The target is the HTH-type transcriptional regulator Xre from Bacillaceae, and the binder is an antibody Fv made of a VH and a VL chain, with residues counted straight along each chain as shown.

Target: MSILAKRMRHIREIKGHSQTKVAHALGISNVQLSRYESSERKPDPDFIKNIADFYEVSTDYLLGIIDTYTHQHSDEIDKVLNDPELGLWFKDIKDSAPERQEELRQFWEFIKMKEKNRKPEDKQK

Starting design, the first incumbent: VH: QVQLQQPGAELVMPGASVKLSCKASGYLFRSSSMHWVKQRPGEGLEWIGEIFLFNDRTNDNQKFKGKATLTVDKSSSTAYMQLSSLTSEDSAVYYCARESTGLGAGASIAYWGQGTSVTVSS VL: DIQMTQSPSSLSASLGGKVTITCKASQDIKKFLAWYQHKPGKGPRLLIHYADRLQPGIPSRFSGSGSGRDYSFSISNLEPVDIATYYCLQGQDNPTFGAGTKLELK

Modelled complex:
């Protein structure tokens, strides 16, 4: 499967959209979108630009030139990445598989729920 | 934090049209959409349609075809719904609502206006 | 359209108790399901998205579960502020709401 197809599916799943919703938004059929995301069909360059604009990601990300899928003008993420230790931790998470990233997010939510239930004198490990 | 501002009430004549506004504060993501939802007195919520901010395409509930027309003015961050040929069946509260597109959160209709109460007088 | 069958239509429960509301979809909705709280005079409030993910700021006594066509929503340790009508909404295709569940406290 091409990197383009993997990244199109990845960003759609991160944004939480069904294929049906994205197909409606872009004015294409569900079958067309499914074929793009499975590499059964290659989208033309105009469509690649169009979906990059839709998701607000760079065409370089979609084509595998860079690994960052964030919006090009997101200052908050840039500030986090300027922290040497926190930036390295985020890069490790960013480079992991999407399924792993989701598992880490769910685990973090679980930890936050445990922190709410702890006594005030409890300390971090 | 996104807020959606709607007028509180509209009183309109049967057969007329009304254009409801929904002003968003904050930045609107292109991969999200603005939804409109109807609730008649004593009834549940009913989805009217959505407009995609990317390209102004709409996805409409067939029940409201010819009744509701959705538009957006991106320069003012304001969505509109025009209801035409009003009857007593159109008397309801109408909500606008926007999807969230945060990292890892998944798309959901997260931000709701307080609703506009439309009354179609006899 | 995907139909959502929400049960029950109304509930009466005691403070501190637990209630469960269900929604059944007419077809697989792949966990694209949300739960809302709606109080008179206010817009609906999103509680749960993607079947089981709690929205930021929502108390942990709210929970959701399910997959495929069958979904559940629960409130534990009921409080007076939980008096509301609750709705499920599927987002796999054109959004459709359940009919709603009116919650009252005894």
């Amino acid at each position: 499967m091409s990197i383009l197809a993997k990244r199109m599916r990845h960003i759609r799943e991160i944004k939480g959209h069904s294929q049906t919703k994205v197909a409606h938004a872009l004015g294409i059929s569900n079958v067309q979108l499914s074929r793009y995301e499975s590499s059964e069909r290659k989208p033309d360059p105009d469509f690649i630009k169009n979906i990059a604009d839709f998701y607000e990601v760079s065409t370089d990300y979609l084509l595998g030139i860079i690994d960052t899928y964030t919006h090009q003008h997101s200052d908050e993420i840039d500030k986090v990445l300027n922290d040497p230790e926190l930036g390295l931790w985020f890069k490790d998470i960013k480079d992991s598989a999407p399924e792993r990233q989701e598992e880490l997010r769910q685990f973090w939510e679980f930890i936050k729920m445990k922190e709410k239930n702890r006594k005030p004198e409890d300390k971090q490990k | 934090q996104v807020q959606l501002q709607q007028p509180g009430a509209e009183l309109v004549m049967p057969g007329a049209s009304v254009k409801l506004s929904c002003k968003a504060s904050g930045y609107l993501f292109r991969s999200s959409s603005m939804h409109w939802v109807k609730q008649r007195p004593g009834e549940g919520l009913e989805w009217i349609g959505e407009i995609f901010l990317f390209n102004d395409r709409t996805n409409d509930n067939q029940k409201f075809k010819g009744k509701a027309t959705l538009t957006v003015d991106k320069s003012s961050s304001t969505a509109y719904m025009q209801l035409s040929s009003l009857t007593s069946e159109d008397s309801a509260v109408y909500y606008c609502a926007r999807e969230s597109t945060g990292l890892g959160a998944g798309a959901s209709i997260a931000y709701w206006g307080q609703g506009t109460s439309v009354t179609v007088s006899s | 359209d995907i139909q959502m069958t929400q049960s029950p239509s109304s509930l009466s429960a005691s403070l501190g108790g637990k209630v469960t509301i269900t929604c059944k979809a007419s077809q697989d909705i792949k966990k694209f399901l949300a739960w809302y709280q709606h109080k008179p005079g206010k817009g609906p409030r999103l509680l749960i998205h993607y079947a089981d993910r709690l929205q930021p700021g929502i108390p942990s006594r709210f929970s959701g579960s399910g997959s495929g066509r069958d979904y559940s929503f629960s409130i534990s340790n009921l409080e007076p502020v939980d008096i509301a009508t609750y709705y499920c909404l599927q987002g796999q295709d054109n959004p459709t709401f359940g009919a709603g569940t009116k919650l009252e406290l005894k």

Every structure and every verdict on binding below was computed, judged by how good the interface was predicted to be, and nothing here has been tested in the laboratory.

The first design made two swaps in VH: F to S at position 54, in CDR-H2, and E to Y at position 99, in CDR-H3. Assessed together, they gave a binder predicted to underperform the incumbent, so the starting design stayed in place. In that design, VH F54 lay against L26, N50, D53 and F54 of the target, while VH E99 formed a salt bridge with the target's K21. The variant's modelled pose was too uncertain to say what S54 and Y99 touched. A likely reason for the drop is that serine offers far less surface than phenylalanine and tyrosine has no negative charge to pair with a lysine, but the two losses cannot be separated.

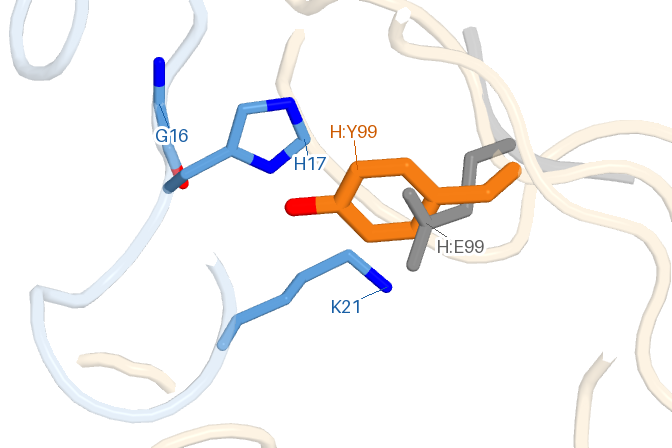
Close-up of E to Y at VH position 99, with the old side chain in gray, the new one in orange and the target's G16, H17 and K21 in blue. The close-ups each come from a single predicted structure, whose polar contacts are dashed; the text follows the consensus of the predictions, so the two can differ.

The next design took VH F to S at position 29, in CDR-H1, and VH A to G at position 107, in CDR-H3. The binder with this pair was predicted to outbind the incumbent, and it became the new one. F29 had rested on the target's H71; S29 instead made only slight contact with the target's K15 and E56. G107 kept the backbone-to-backbone hydrogen bond with the target's K15 but gave up alanine's packing against G16 and H17. The pose moved as well: VH S31 gained a side-chain hydrogen bond to the target's H17, while the backbone of VH R30 lost its bond to E56. Perhaps a small polar residue sat more comfortably than a phenylalanine beside charged K15 and E56, though the share owed to each swap is unknown.

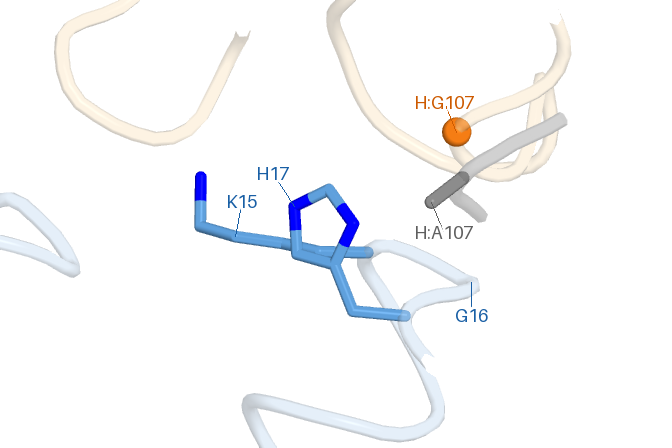
Close-up of A to G at VH position 107, near the target's K15, G16 and H17.

Position 31 of VH, in CDR-H1, then went from S to R, and position 107 from the newly placed G to Y. In this variant, the interaction with the target was predicted to be greatly weakened, and the incumbent stayed. S31 had bonded to the target's H17 through both its backbone and its side chain, and had also packed against the target's F54. R31 turned to other partners, with salt bridges to D53 and E56 and a hydrogen bond to the backbone of D53. Y107 kept the backbone link to K15, added one to G16, and lay against K21. Elsewhere, VH Y27 lost its hydrogen bond to E56 and VH R30 its packing there. New salt bridges did not rescue the design; one possible reason is that R31 crowded a patch of acid that R30 already served.

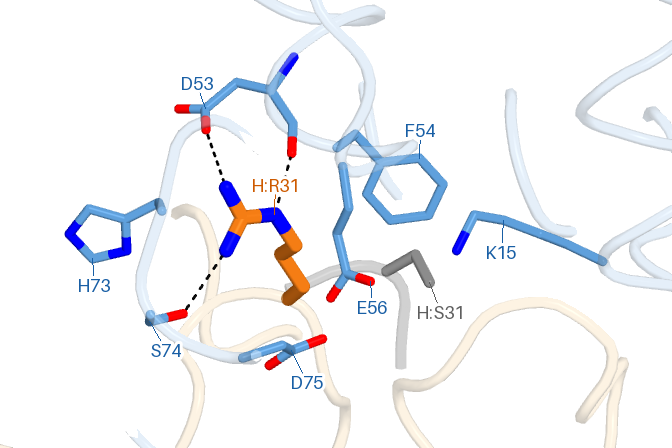
Close-up of S to R at VH position 31, near the target's K15, D53, F54, E56, H73, S74 and D75.

Next came VH F to I at position 52, in CDR-H2, with VL N to S at position 94, in CDR-L3. My guess, resting on the prediction alone, is that this pair strengthens binding, and the design became the incumbent. F52 had spread over K21, H24 and A25 of the target, whereas I52 kept only A25. VL N94 had brushed H24, and S94 had no lasting contact. In the shifted pose, the backbone of VH R30 regained its bond to E56, VH S31 packed against H17, and VH R57 moved its packing from G27 to A25. Isoleucine may simply have been a better size for small, nonpolar A25, with the neighboring loops settling closer, but the VL swap came along and cannot be ruled out as a contributor.

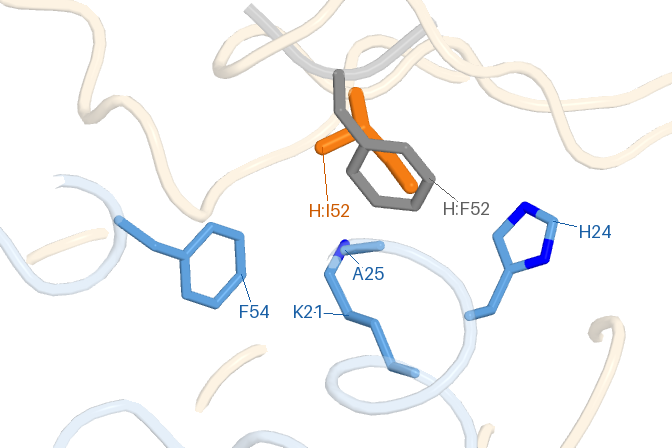
Close-up of F to I at VH position 52, near the target's K21, H24, A25 and F54.

Three VH swaps followed: Y to N at position 27, in CDR-H1, and I to V at position 52 and F to L at position 54, both in CDR-H2. If you make all three in this binder, binding to the target is expected to go down, so the incumbent held. Y27 had hydrogen-bonded to the target's E56, and N27 found no lasting partner. V52 still packed on A25. L54 touched only the target's F54, where the phenylalanine had also covered N50 and D53. VH R30 lost its packing on E56, and VH S31 lost its side-chain bond to H17 and its packing there. Leucine is smaller than phenylalanine and not aromatic, which may explain the thinner contact at 54, but the three swaps were never tried apart.

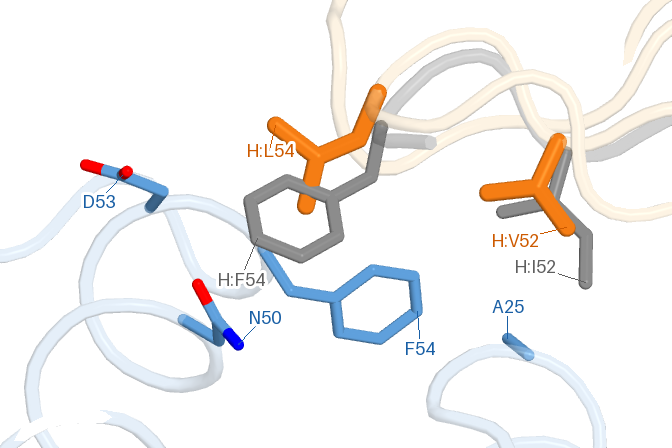
Close-up of F to L at VH position 54 and I to V at VH position 52, near the target's A25, N50, D53 and F54.

The design after that changed VH S to T at position 32, in CDR-H1, and VH N to Y at position 59, in CDR-H2. For the binder carrying both, the association with the target was predicted to be disfavored relative to the incumbent, which was kept. S32 had only grazed the target's K21, and T32 did not hold even that. Y59 packed on H24 just as N59 had. The visible damage lay elsewhere: R30 came off E56, and S31 again lost its side-chain bond to H17 and its packing. The bulk of tyrosine may have pushed the binder out of position, though the contacts at 59 itself do not show it.

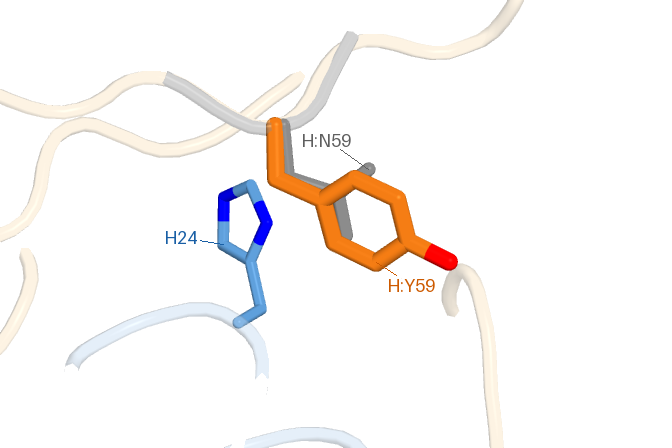
Close-up of N to Y at VH position 59, near the target's H24.

Two CDR-H2 asparagines of VH were then replaced, N to S at position 55 and N to D at position 59. Assessed as a pair, they gave a binder predicted to underperform the incumbent, which remained. S55 kept the side-chain hydrogen bond to the backbone of the target's A25, and D59 still packed on H24. Around them, though, VH S29 lost a hydrogen bond to E56, S31 lost its packing on H17, and VH R57 lost its hydrogen bond to the backbone of H24. A new bond from VH Y111 to the target's D75 did not make up for this in the prediction. Since both swapped residues held their own contacts, the contacts do not say which one caused the shift.

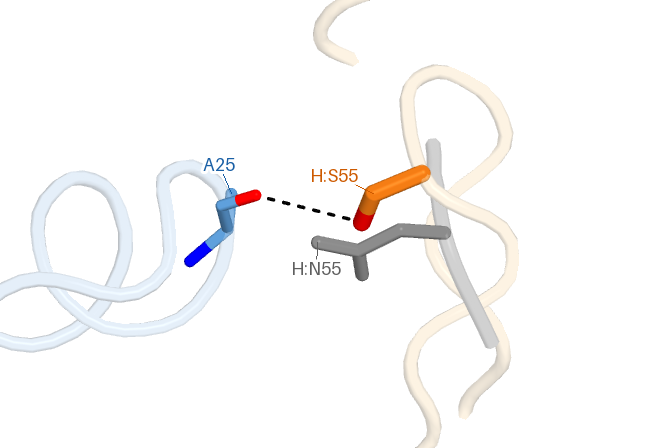
Close-up of N to S at VH position 55, near the target's A25.

CDR-H3 of VH received three swaps at once: S to G at position 100, L to V at position 103 and S to A at position 108. The binder with this trio was predicted to outbind the incumbent and took its place. The contacts do not account for it. Positions 100 and 108 had no lasting contact with the target before or after, and V103 gave up the packing that L103 had on the target's I14. The pose shifted, but no other contact was clearly won or lost. The gain may come from the loop itself, which is only a guess, and it belongs to the three swaps together.

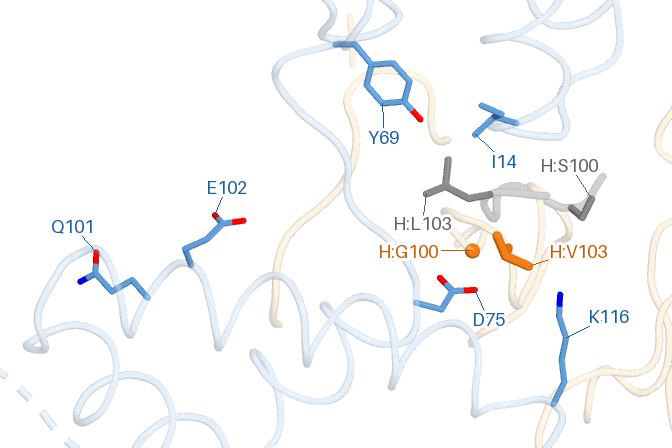
Close-up of L to V at VH position 103 and S to G at VH position 100, near the target's I14, Y69, D75, Q101, E102 and K116.

VH R to T at position 30, in CDR-H1, was next, joined by VH G to L at position 106, in CDR-H3. In this variant, the interaction with the target was predicted to be weakened, and the incumbent stayed. R30 had bonded through its side chain to the backbone of the target's D53, and had both bonded to E56 through its own backbone and packed on it. T30 kept a single hydrogen bond to E56. L106 made only passing contact with I14, K15 and G16, much as glycine had with the last two. New contacts appeared at the target's D75 and D78, including a salt bridge from VH R98 to D75, but S31 lost its side-chain bond to H17 and its packing, and R57 came off A25. Threonine is short and uncharged, so it probably could not replace arginine beside acidic D53 and E56.

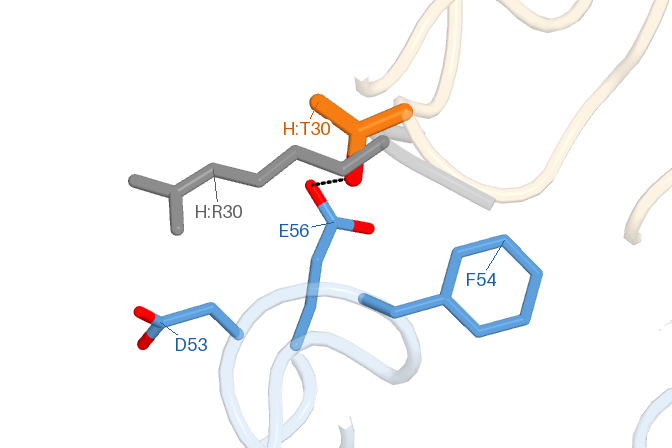
Close-up of R to T at VH position 30, near the target's D53, F54 and E56.

Three more VH swaps were combined: S to D at position 29 and R to L at position 30, both in CDR-H1, and E to M at position 99, in CDR-H3. My guess, again from the prediction, is that this set weakens binding severely, and the incumbent was retained. Before the change, S29 hydrogen-bonded to the target's E56, R30 held D53 and E56, and E99 formed its salt bridge with K21. The new model was too unsure of its pose for any replacement contact to be read. Charge offers a plausible reason: the set put an acid near E56, removed the arginine that faced it, and took away a negative partner of K21. How much each step cost is unknown.

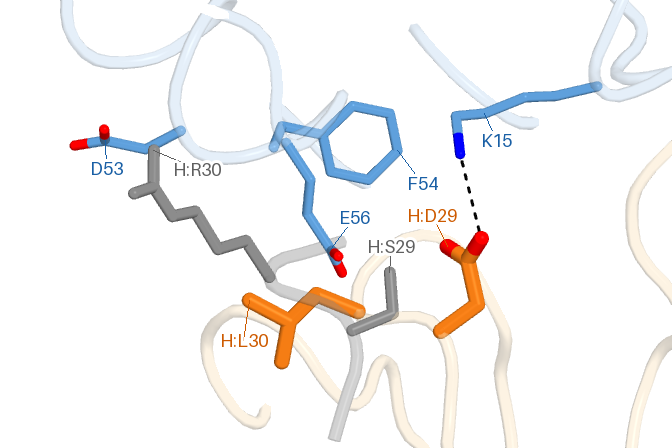
Close-up of R to L at VH position 30 and S to D at VH position 29, near the target's K15, D53, F54 and E56.

Milder replacements came next: VH S to T at position 31, in CDR-H1, VH R to K at position 57, in CDR-H2, and VL P to N at position 56, in CDR-L2. If you make these in this binder, binding to the target is predicted to go down, and the incumbent was left unchanged. T31 kept the backbone bond to the target's H17 but lost the side-chain bond and the packing there, touching the target's F54 and Y55 instead. K57 still bonded to the backbone of H24, while its packing moved from A25 to H24. VL position 56 had no lasting contact either way. The backbone of R30 also lost its bond to E56. The extra methyl group of threonine may have been enough to disturb a snug spot at 31, but the bundle leaves that open.

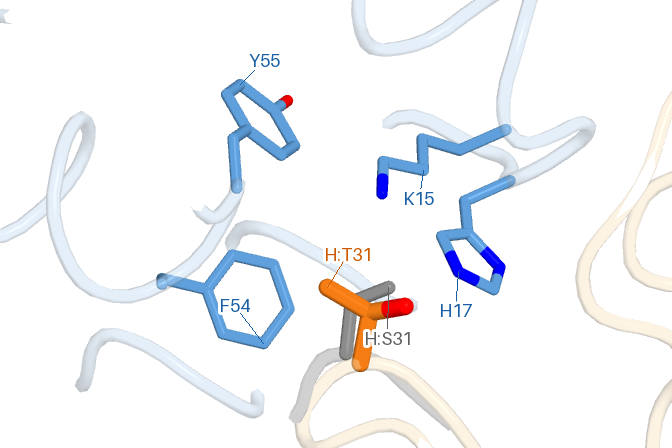
Close-up of S to T at VH position 31, near the target's K15, H17, F54 and Y55.

The following design paired VH T to G at position 101, in CDR-H3, with VL Q to Y at position 92, in CDR-L3. For the binder carrying them, the association with the target was predicted to be on par with the incumbent, which was not replaced. Position 101 had no lasting contact before or after. Q92 had bonded to the target's S18 through its backbone and to T20 through its side chain; Y92 kept the first, lost the second, and packed on S18. The backbone of VH S31 lost its bond to H17. Tyrosine's added packing may have offset the lost hydrogen bonds.

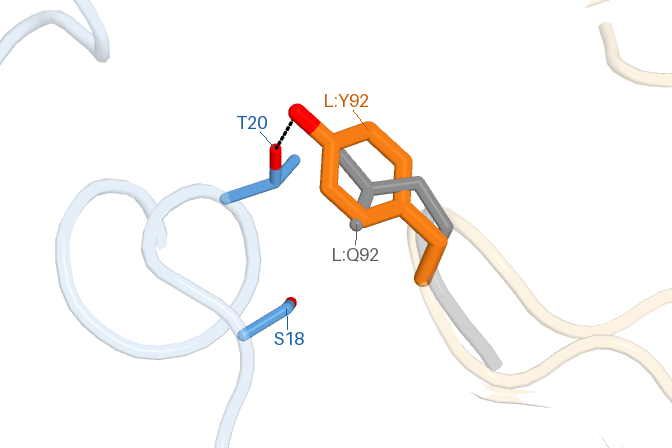
Close-up of Q to Y at VL position 92, near the target's S18 and T20.

Position 101 of VH was changed again, this time from T to H, together with VL F to N at position 32, in CDR-L1. Assessed together, they gave a binder predicted to underperform the incumbent by a wide margin, so nothing was carried forward. H101, like T101, had no lasting contact. VL F32 had packed on the target's H17 and S18, and N32 left that surface uncovered, while the backbone of VL Q92 lost its bond to S18. Small, polar asparagine is a poor stand-in for an aromatic ring, so the loss at 32 is a likely cause. Histidine at 101 could still have played a part.

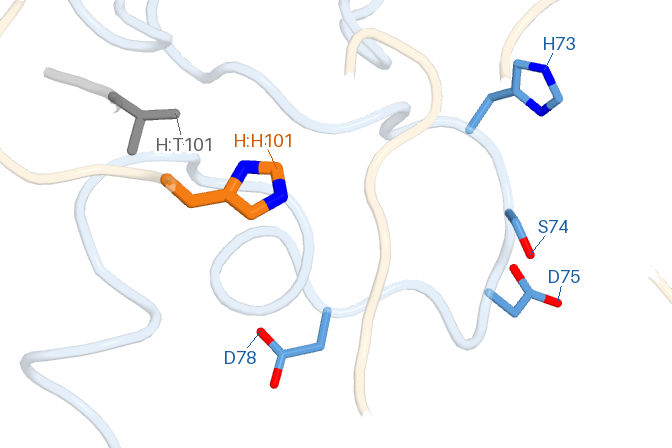
Close-up of T to H at VH position 101, near the target's H73, S74, D75 and D78.

Then came VH R to I at position 57, in CDR-H2, with VL G to S at position 91, in CDR-L3. The binder with both was predicted to match the incumbent, which kept its place. R57 had bonded through its side chain to the backbone of the target's H24 and packed on A25; I57 could not make that bond and packed on H24 instead. VL position 91 grazed S18 in both cases. The backbone of VL Q92 picked up a bond to T20. Nonpolar packing may have stood in for the lost hydrogen bond.

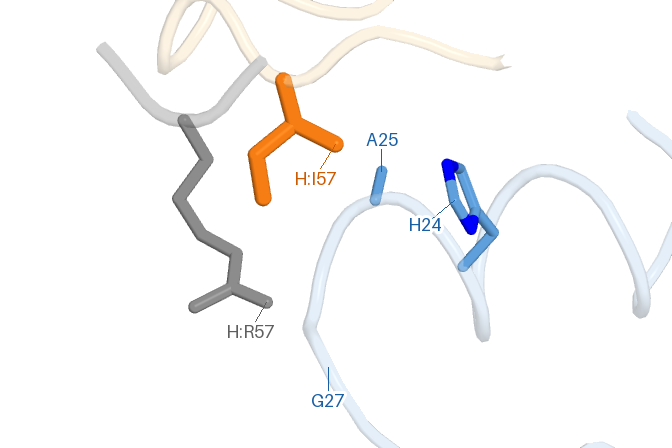
Close-up of R to I at VH position 57, near the target's H24, A25 and G27.

Another design combined VH S to W at position 32, in CDR-H1, VH Y to K at position 111, in CDR-H3, and VL Q to E at position 92, in CDR-L3. In this variant, the interaction with the target was predicted to be preserved, and the incumbent stood. W32 only skimmed H17 and K21, and K111, like Y111, had no lasting contact. E92 kept both of glutamine's hydrogen bonds, to S18 and T20. The backbone of VH R30 lost its bond to E56, with no visible penalty overall. Glutamate is close to glutamine in size, which probably let it keep the same partners.

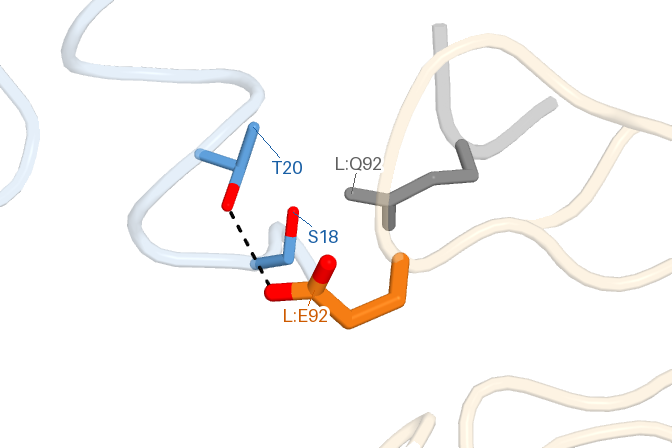
Close-up of Q to E at VL position 92, near the target's S18 and T20.

The best design overall was therefore the one that brought in the three CDR-H3 swaps at 100, 103 and 108, on top of F29S, A107G and F52I in VH and N94S in VL. It was predicted to be far better than the starting design, with moderate confidence in its modelled interface.

Final design: VH: QVQLQQPGAELVMPGASVKLSCKASGYLSRSSSMHWVKQRPGEGLEWIGEIILFNDRTNDNQKFKGKATLTVDKSSSTAYMQLSSLTSEDSAVYYCAREGTGVGAGGAIAYWGQGTSVTVSS VL: DIQMTQSPSSLSASLGGKVTITCKASQDIKKFLAWYQHKPGKGPRLLIHYADRLQPGIPSRFSGSGSGRDYSFSISNLEPVDIATYYCLQGQDSPTFGAGTKLELK

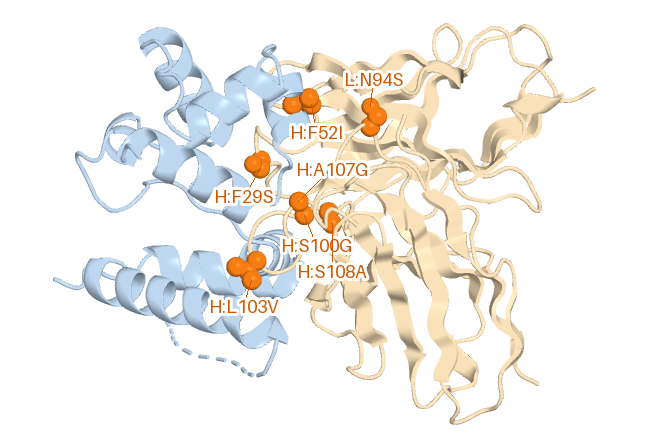
The whole final complex, with the target in pale blue, the binder in pale orange and the side chains that differ from the start shown as orange spheres.

What does this target want from a binder? The predictions favor an acid facing K21, a role filled by VH E50 and E99; both designs that replaced E99 fell, though each carried other swaps. They favor an arginine at VH 30, beside D53 and E56, since threonine and leucine there both came with losses. They favor a phenylalanine at VH 54, over N50, D53 and the target's own F54, where serine and leucine both appeared in weaker designs. On the light chain, an aromatic ring at 32 seems to matter for covering H17 and S18.

Other places call for restraint. VH 31 seems to want a small serine against H17, as arginine and even threonine came with weaker predictions. VH 29 looks better with serine than with phenylalanine, and aspartate is a risk so near E56. Isoleucine suits VH 52, against A25, and glycine suits VH 107, where the backbone does the bonding and tyrosine appeared in a much weaker design. Asparagine at VH 59 is worth keeping, since tyrosine and aspartate both came with losses that its own contacts do not explain.

Some positions look forgiving: VH 57 accepted isoleucine, VL 92 accepted tyrosine or glutamate, and VH 101 accepted glycine, all without a predicted change. What to avoid, then, is stripping charge from the residues that face K21, D53 and E56, adding bulk or charge where a small residue fits closely, and trusting a new salt bridge to pay for the contacts it displaces. Most of these swaps were tried in company, so each lesson is a lead to test one change at a time.